Reading the interface of a minibinder, variant by variant

A lone tryptophan, the only one in its chain, sits in a loop at a site otherwise built mostly from a β-strand and helices. It belongs to our target, a 4-oxalocrotonate tautomerase-like domain-containing protein from Hyphomicrobiales. Every structure and binding outcome here is computed, not measured.

Target sequence: MPFVRITIVRETLADDPAAKKAAISSQVIAANAEATGLSEREISVVFDEVDARNWYVGRTDVGTLRSRSQKEST

Starting minibinder, 83 residues: NNDDNDPGNIVTAIEIAGPGEGKSKIKLTVASGRSVEIEFDPKKESIEAVFRRARRLVKAVGLGRRVLRLLKALVALVMKLKN

Modelled complex:
């Protein structure tokens, strides 16, 4: 029985977290079922959502990095 | 044998981290205990470049086309999420 763990920055899901998680889960389950031949009911998907302020790249959190990227994109 | 029907090549765990800022990671583990792990930056790399690297990694650990197909599908999914 495959176990799928998805660790994602929470703010990536921000517009509609429930719909985005359902869509991601559906795509992962379908791809895995096709590859393994197992029924979709035998695949577990767990989301570990992490606040952007709690996810670091080097010495800088993702919340800060995203704020810098938004200012540069405008 | 190392073909796609080998029970030892059945994927038993999938770990996806990202997308955040910087690199994302996907790790697939199979029943034999072998694993393939790819790290890539969705903002800096084309999907074609990541697919080429994924193929080399899967081959290097002795895994077959089913694992590669799954890995590529998950890369494409992560690439879409960076929007």
């Amino acid at each position: 029985m495959p176990f799928v763990r998805i660790t994602i920055v929470r703010e990536t899901l921000a517009d509609d977290p429930a719909a985005k998680k359902a869509a991601i889960s559906s795509q992962v389950i379908a791809a895995n079922a096709e590859a393994t031949g197992l029924s979709e009911r035998e695949i577990s998907v767990v989301f570990d959502e992490v606040d952007a302020r709690n996810w670091y790249v080097g010495r800088t959190d993702v919340g800060t990095l995203r704020s810098r990227s938004q200012k540069e994109s405008t | 044998n190392n073909d796609d029907n080998d029970p030892g090549n059945i994927v038993t765990a999938i770990e996806i981290a990202g997308p955040g800022e910087g690199k994302s990671k996907i790790k697939l583990t199979v029943a034999s205990g072998r694993s393939v792990e790819i790290e890539f930056d969705p903002k800096k790399e084309s999907i074609e470049a990541v697919f080429r690297r994924a193929r080399r990694l899967v081959k290097a650990v002795g895994l077959g086309r089913r694992v590669l197909r799954l890995l590529k599908a998950l890369v494409a999914l992560v690439m879409k999420l960076k929007n």

In the starting model, the binder's first strand pairs with a target strand, making backbone hydrogen bonds to target F3, R5 and T7. The binder's second helix lies against the target helix running from I24 to A35, and a binder loop reaches target V62, L65 and R66. Each variant is made from the best design so far, the parent sequence, and compared with it. All mutations are in the binder.

What happens with I to V at position 16, E to V at position 21 and A to V at position 73? In the strand, I16 rests on target I6. In the loop, E21 lies against target V62 and L65 and forms a salt bridge with target R66. In the helix, A73 grazes target A31.

Prediction: The variant is a far poorer predicted binder, and no reliable bound arrangement emerges. Losing the salt bridge may contribute, but the three mutations cannot be separated.

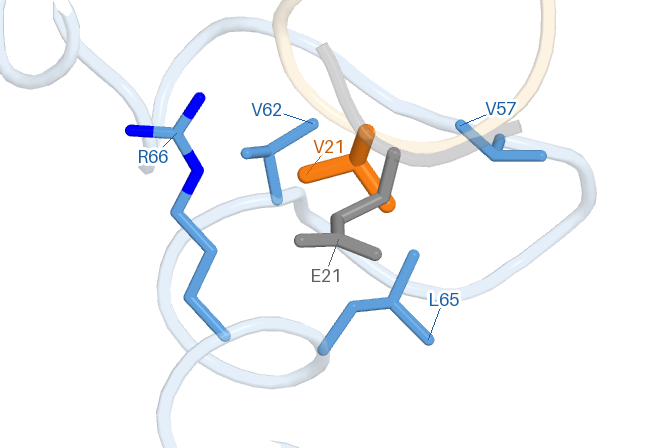
E to V at position 21, overlaid on the parent's pose, with the old side chain gray, the new one orange and target V57, V62, L65 and R66 blue. These views use one predicted model apiece and draw its polar contacts as dashes; some don't hold up in repeat predictions, and the text doesn't count them.

What about A to V at position 17? This strand alanine only brushes target T7 and W55, the tryptophan.

Prediction: The variant outperforms in silico and becomes the parent sequence. Valine settles against both target residues. Its branched side chain suits a β-strand and offers more nonpolar surface, either of which may help in this setting.

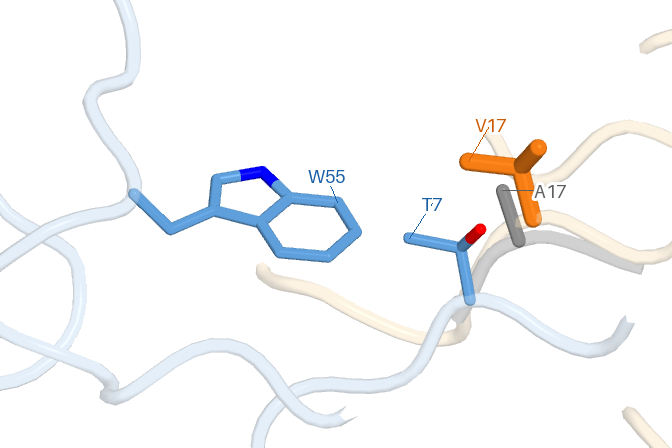
A to V at position 17, with target T7 and W55.

Suppose we combine E to Q at position 15, E to R at position 21 and L to F at position 74? Strand residue E15 hardly meets target R5, E21 pairs with target R66, and helix residue L74 leans on target V28.

Prediction: This variant underperforms badly in silico and cannot be placed on the target with confidence. Arginine might repel target R66, or phenylalanine might crowd the helix, but neither is tested alone.

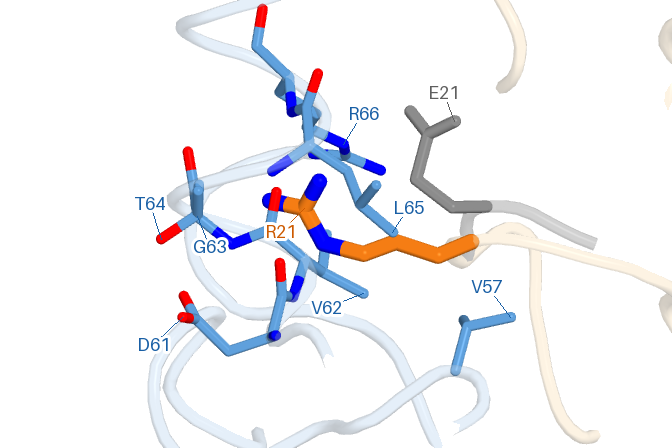
E to R at position 21, overlaid on the parent's pose, near target V62, L65 and R66.

How does the binder respond to I to M at position 14, E to R at position 15 and L to A at position 70? Strand residue I14 touches target V4 and N32, E15 lies near target R5, and helix residue L70 covers target A31 and N32.

Prediction: It becomes a much poorer predicted binder, with no dependable model of the complex. Lost helix packing and a positive charge beside target R5 are both plausible causes.

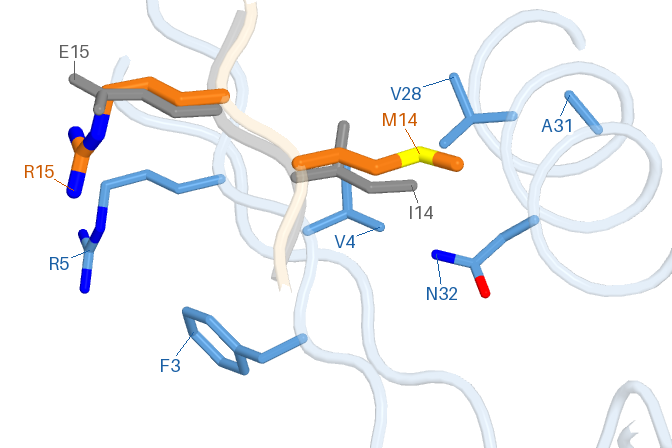
I to M at position 14 and E to R at position 15, with target V4, R5 and N32 among their neighbours.

What follows from V to E at position 17? The valine lies against target T7 and W55.

Prediction: The variant underperforms by a wide margin in silico. Glutamate makes only glancing contact with both, and binder E21 loses its salt bridge to target R66. A carboxylate is costly to take out of water and probably suits this spot beside the tryptophan poorly.

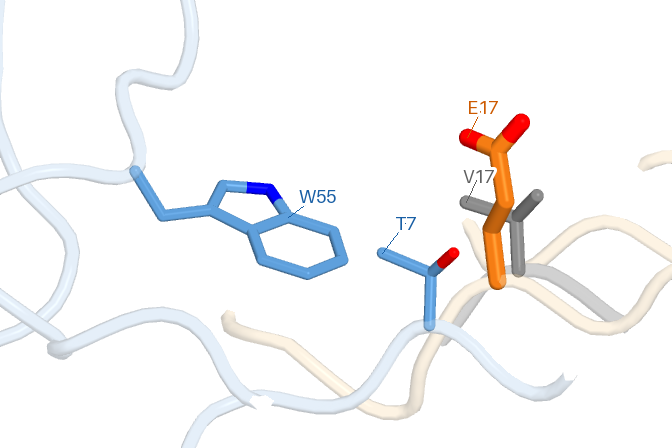
V to E at position 17, with target T7 and W55.

And G to I at position 18? This glycine, at the end of the strand, makes a backbone hydrogen bond to target T7.

Prediction: We get a far better predicted binder and a new parent sequence. Isoleucine keeps that bond, extends the backbone pairing to target V9 and nestles against target I8. Binder P19 now rests on target W55, although E21 gives up target V62 and its salt bridge. A strand-favoring residue likely steadies the flexible end of the pairing while adding nonpolar contact.

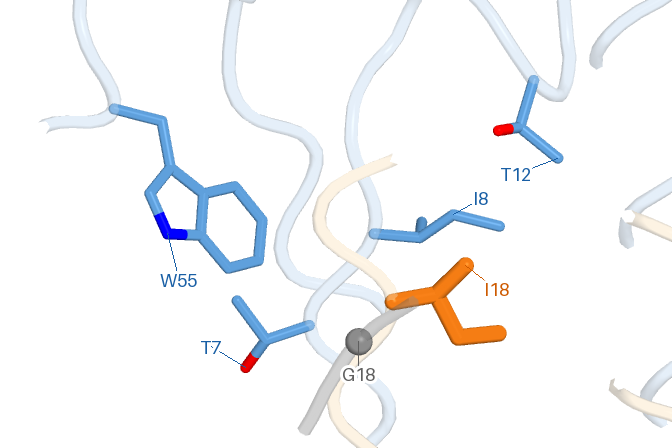
G to I at position 18, with target T7, I8, T12 and W55.

What does V to I at position 11 do? This loop valine skims target P2, N32 and T36.

Prediction: The variant ties with the parent sequence in silico, so valine stays. Isoleucine only brushes target P2, suggesting that neither side chain contributes much.

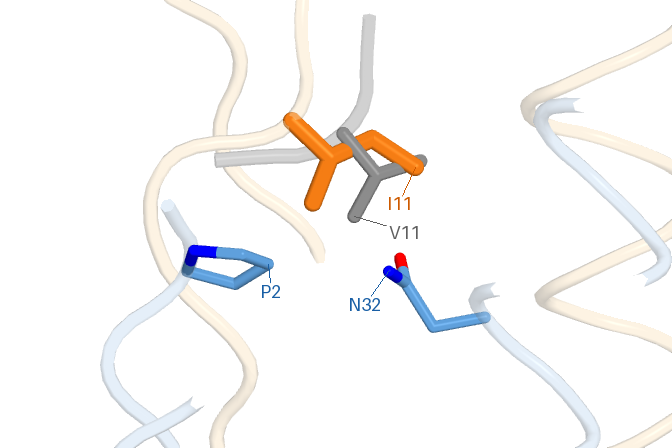
V to I at position 11, with target P2 and N32.

What should we expect from I to V at position 16, I to V at position 18 and L to I at position 74? The old side chains contact target I6, I8 and V28, respectively.

Prediction: The variant is a poorer predicted binder. Both valines keep their backbone bonds and packing partners, but binder I74 has no lasting contact with the target. That loss may matter, as may the smaller strand side chains; the combination does not tell us which.

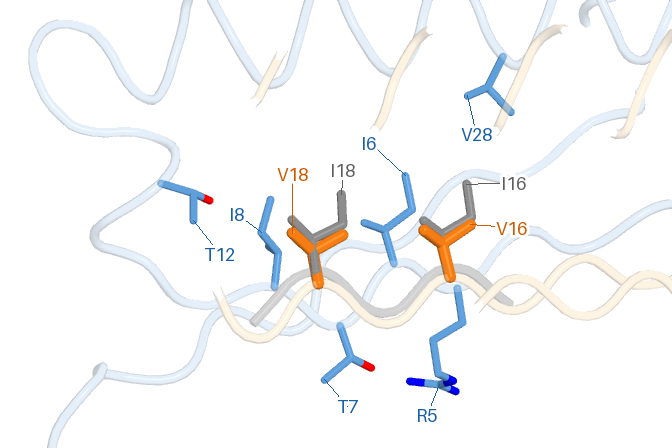
I to V at positions 16 and 18, with target I6, T7, I8 and V28 among their neighbours.

How about L to A at position 77? This helix leucine sits against target I24 and Q27.

Prediction: In silico, the variant underperforms heavily. Alanine scarcely reaches target Q27 and loses target I24, so leucine's bulk appears to fill an important space between the helices.

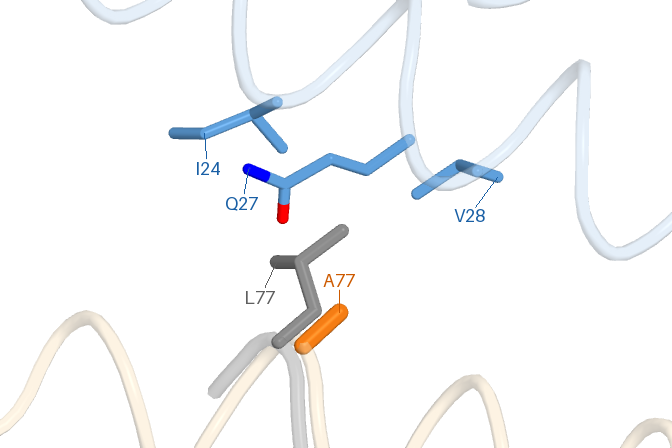
L to A at position 77, with target I24, Q27 and V28.

What comes of T to V at position 12? This strand threonine pairs through its backbone with target F3.

Prediction: Predicted binding is about the same, and threonine is retained. Valine has a similar shape and makes the same backbone bond, so the hydroxyl seems dispensable.

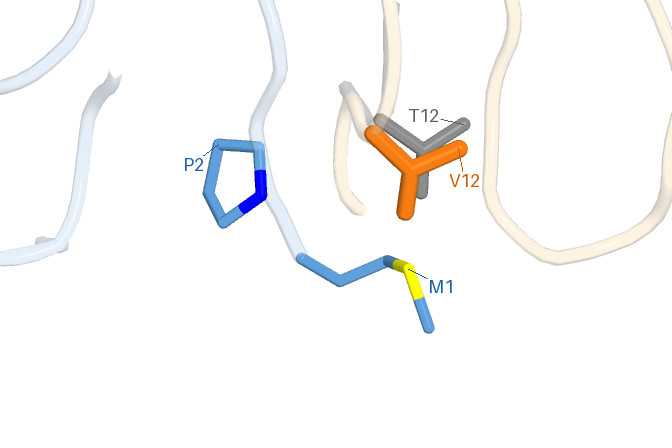
T to V at position 12, with target M1 and P2.

What if we make L to E at position 77? The leucine's partners are again target I24 and Q27.

Prediction: The result is a far poorer predicted binder. Glutamate reaches target Q27 but not I24. Taken with the alanine variant, this suggests that the position needs both size and nonpolar character.

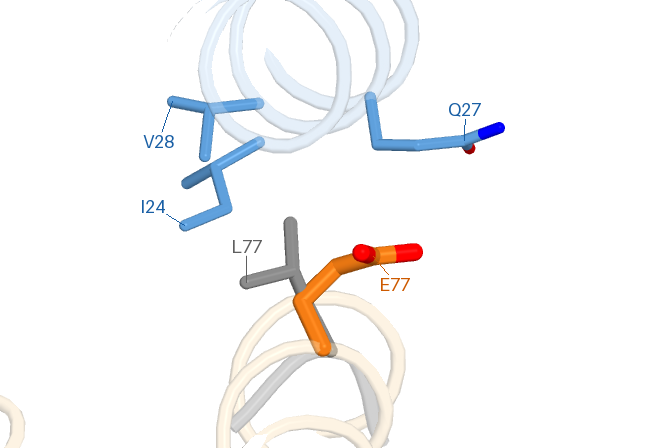
L to E at position 77, with target I24, Q27 and V28.

Where do A to R at position 13, I to T at position 14 and G to S at position 20 take us? In the strand, A13 grazes target F3 and I14 touches target V4. In the loop, G20 makes a backbone hydrogen bond to target R66.

Prediction: The variant underperforms in silico. Arginine lies on target F3 but brings its charge near target R5. Threonine keeps target V4 and hydrogen-bonds to target N32, while binder I10 gains target T36. Serine meets target V9, and binder E21 loses target L65 and R66. Repulsion or a disturbed loop could outweigh the new contacts.

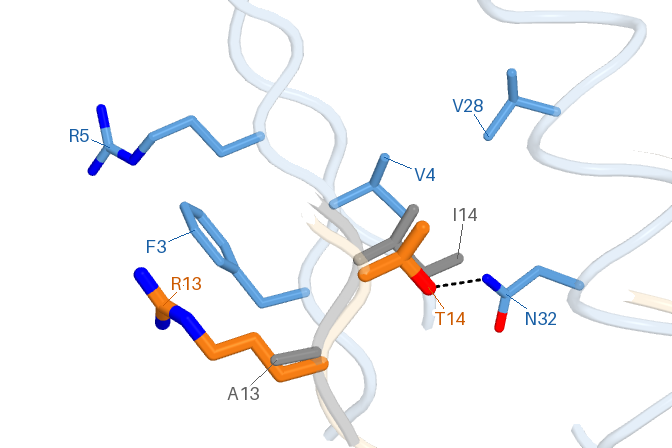
A to R at position 13 and I to T at position 14, with target F3, V4, R5, V28 and N32.

What is the effect of I to R at position 14, R to L at position 69 and L to P at position 77? Binder I14 contacts target V4, helix residue R69 forms a salt bridge with target E34, and L77 meets target I24 and Q27.

Prediction: This is a much poorer predicted binder, with no trustworthy placement on the target. Each mutation is suspect: arginine puts charge in a packed position, leucine cannot form the salt bridge, and proline disrupts helices.

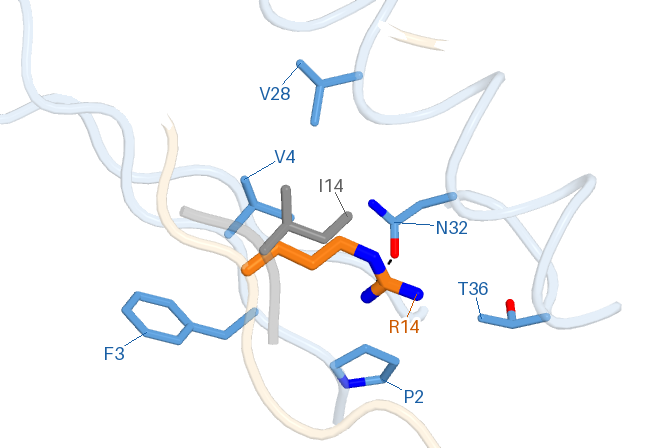
I to R at position 14, with target V4, V28, N32 and T36 among its neighbours.

How does V to K at position 17 fare? In the current parent sequence, the valine rests on target W55.

Prediction: The two are about level in silico, and valine remains. Lysine also lies against target W55, and binder E21 regains target V62. Lysine's hydrocarbon stem and positive tip are both compatible with an aromatic ring, which may explain why it is tolerated where glutamate, in an earlier parent, is not.

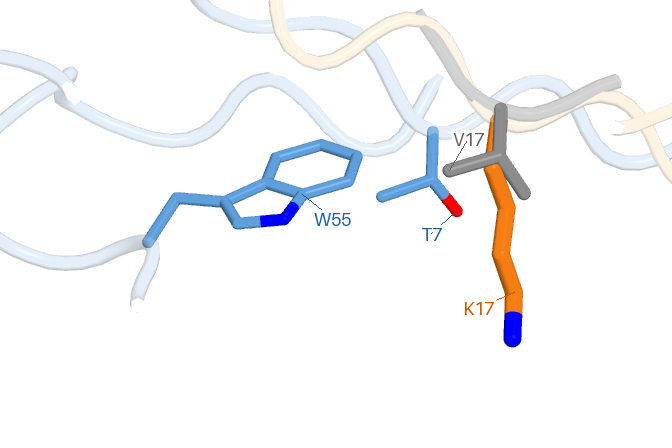
V to K at position 17, with target T7 and W55.

What do we get from I to T at position 14, A to K at position 73 and L to I at position 81? Binder I14 touches target V4, A73 just reaches target A31, and L81, in the tail beyond the helix, contacts target I24.

Prediction: The variant outperforms in silico, and all three mutations enter the parent sequence. Threonine keeps the strand pairing and target V4 while adding a hydrogen bond to target N32. Lysine lies across target A31 and forms a salt bridge with target E34. Isoleucine holds target I24, and binder I10 gains target T36. The new polar pairings are a plausible explanation, but no single mutation can take the credit, and the same threonine also appears in a poorer variant.

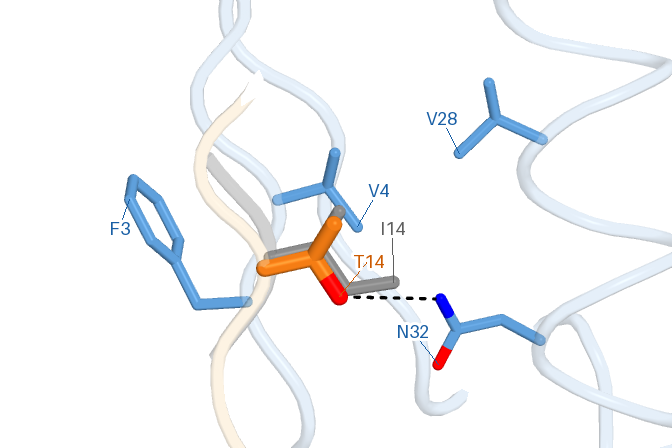
I to T at position 14, with target F3, V4, V28 and N32.

What does G to S at position 20 do by itself? The loop glycine now makes only light contact with target V9 and T12.

Prediction: The variant underperforms sharply in silico. Serine presses on target V9 and hydrogen-bonds to target R66, and binder V17 gains target T7, while E21 loses target L65. These contacts hardly explain so large a drop. Perhaps the loop needs a backbone shape that glycine adopts more easily, which would also fit the earlier variant carrying this serine.

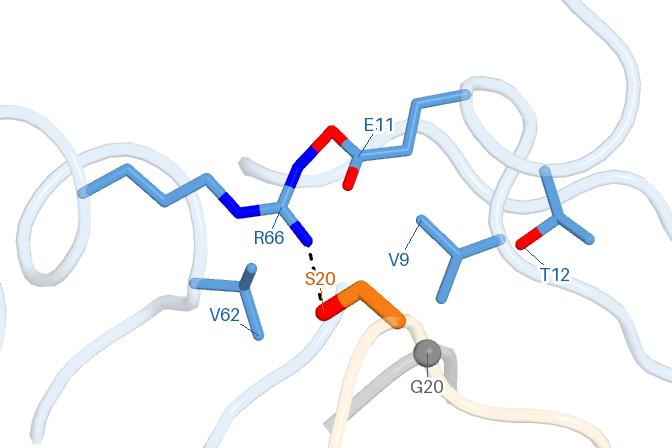
G to S at position 20, with target V9, E11, T12, V62 and R66.

What about N to E at position 83? The binder's terminal asparagine lies loosely beside target T12 and R66.

Prediction: The variant is a comparable predicted binder and is not kept. Glutamate adds a backbone hydrogen bond to target K20 and a salt bridge with target R66. At a chain end, such bonds may only repay the cost of lost mobility and displaced water.

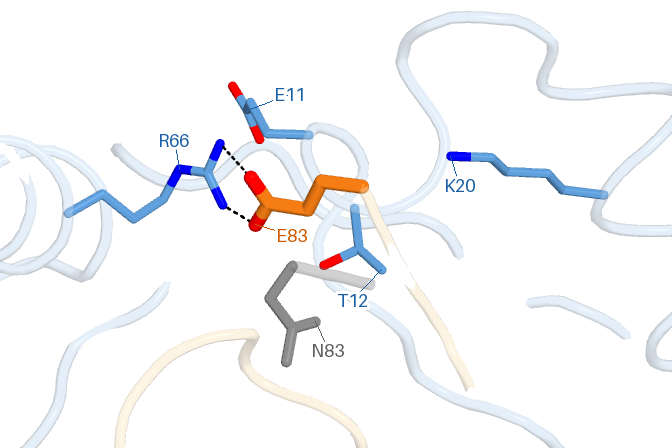
N to E at position 83, with the parent overlaid on the new pose, near target E11, T12, K20 and R66.

What happens with V to A at position 17? The valine still sits against target W55.

Prediction: The variant roughly matches the parent sequence in silico, and valine is carried on. Alanine now contacts the tryptophan too. Valine's earlier advantage therefore seems to depend on context, possibly because binder I18 now holds this end of the strand in place.

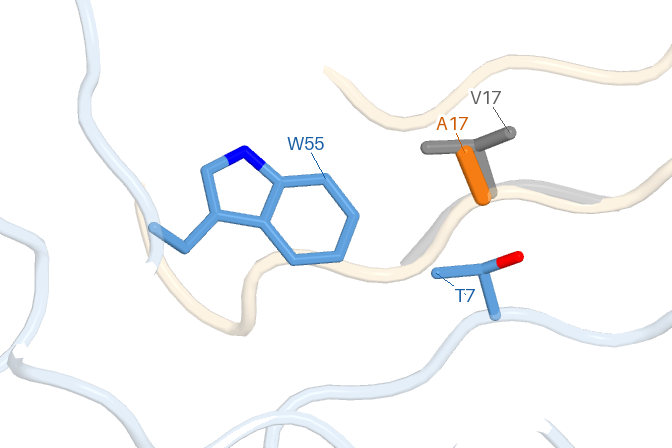
V to A at position 17, with target T7 and W55.

And N to Q at position 83? The asparagine has only faint contact with target T12 and R66.

Prediction: Predicted binding is essentially unchanged, and asparagine stays. Glutamine brushes the same residues, so its extra length appears to add nothing.

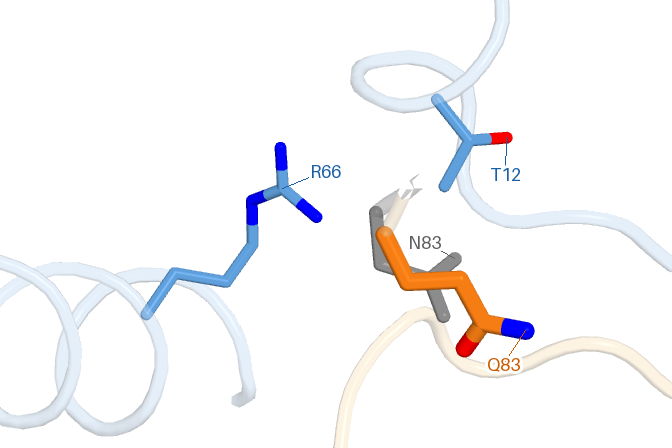
N to Q at position 83, with target T12 and R66.

The best design overall carries I to T at position 14, A to V at position 17, G to I at position 18, A to K at position 73 and L to I at position 81. It is a far better predicted binder than the start, and its interface is modelled with confidence.

Final sequence: NNDDNDPGNIVTATEIVIPGEGKSKIKLTVASGRSVEIEFDPKKESIEAVFRRARRLVKAVGLGRRVLRLLKKLVALVMKIKN

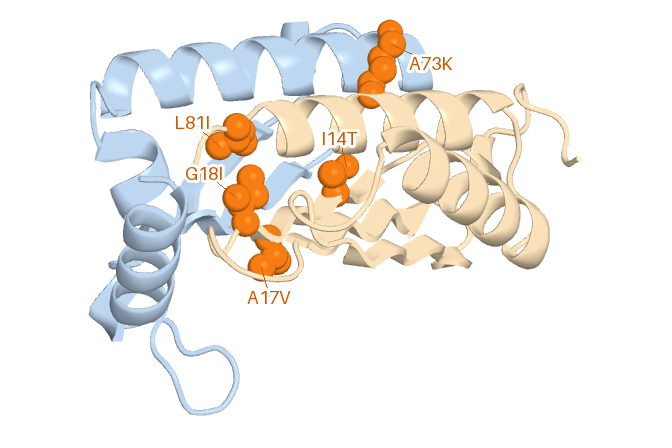
The final complex, with the target pale blue, the binder pale orange and the side chains that differ from the start as orange spheres.

So what does this target want from a binder? The predictions favor a strand whose positions 12, 14, 16 and 18 pair with the backbone of target F3, R5, T7 and V9. Branched side chains suit it: threonine or valine at 12, threonine or isoleucine at 14, and isoleucine at 16 and 18 against target I6 and I8, with position 18 giving the clearest single gain. Beside target W55, position 17 accepts valine, lysine or alanine once the pairing is extended. In the following loop, the predictions favor glycine at 20, with binder P19 on target W55 and binder E21 against target L65 and R66.

Along the binder's helix and tail, they favor sizeable nonpolar residues at 70, 77 and 81, with the firmest evidence for leucine at 77, and positive side chains at 69 and 73 facing target E34, though these are never tested singly. They argue against glutamate at 17, serine at 20, and a small or acidic residue at 77. The mutations tried at positions 11 and 83 make little predicted difference, even when new bonds appear.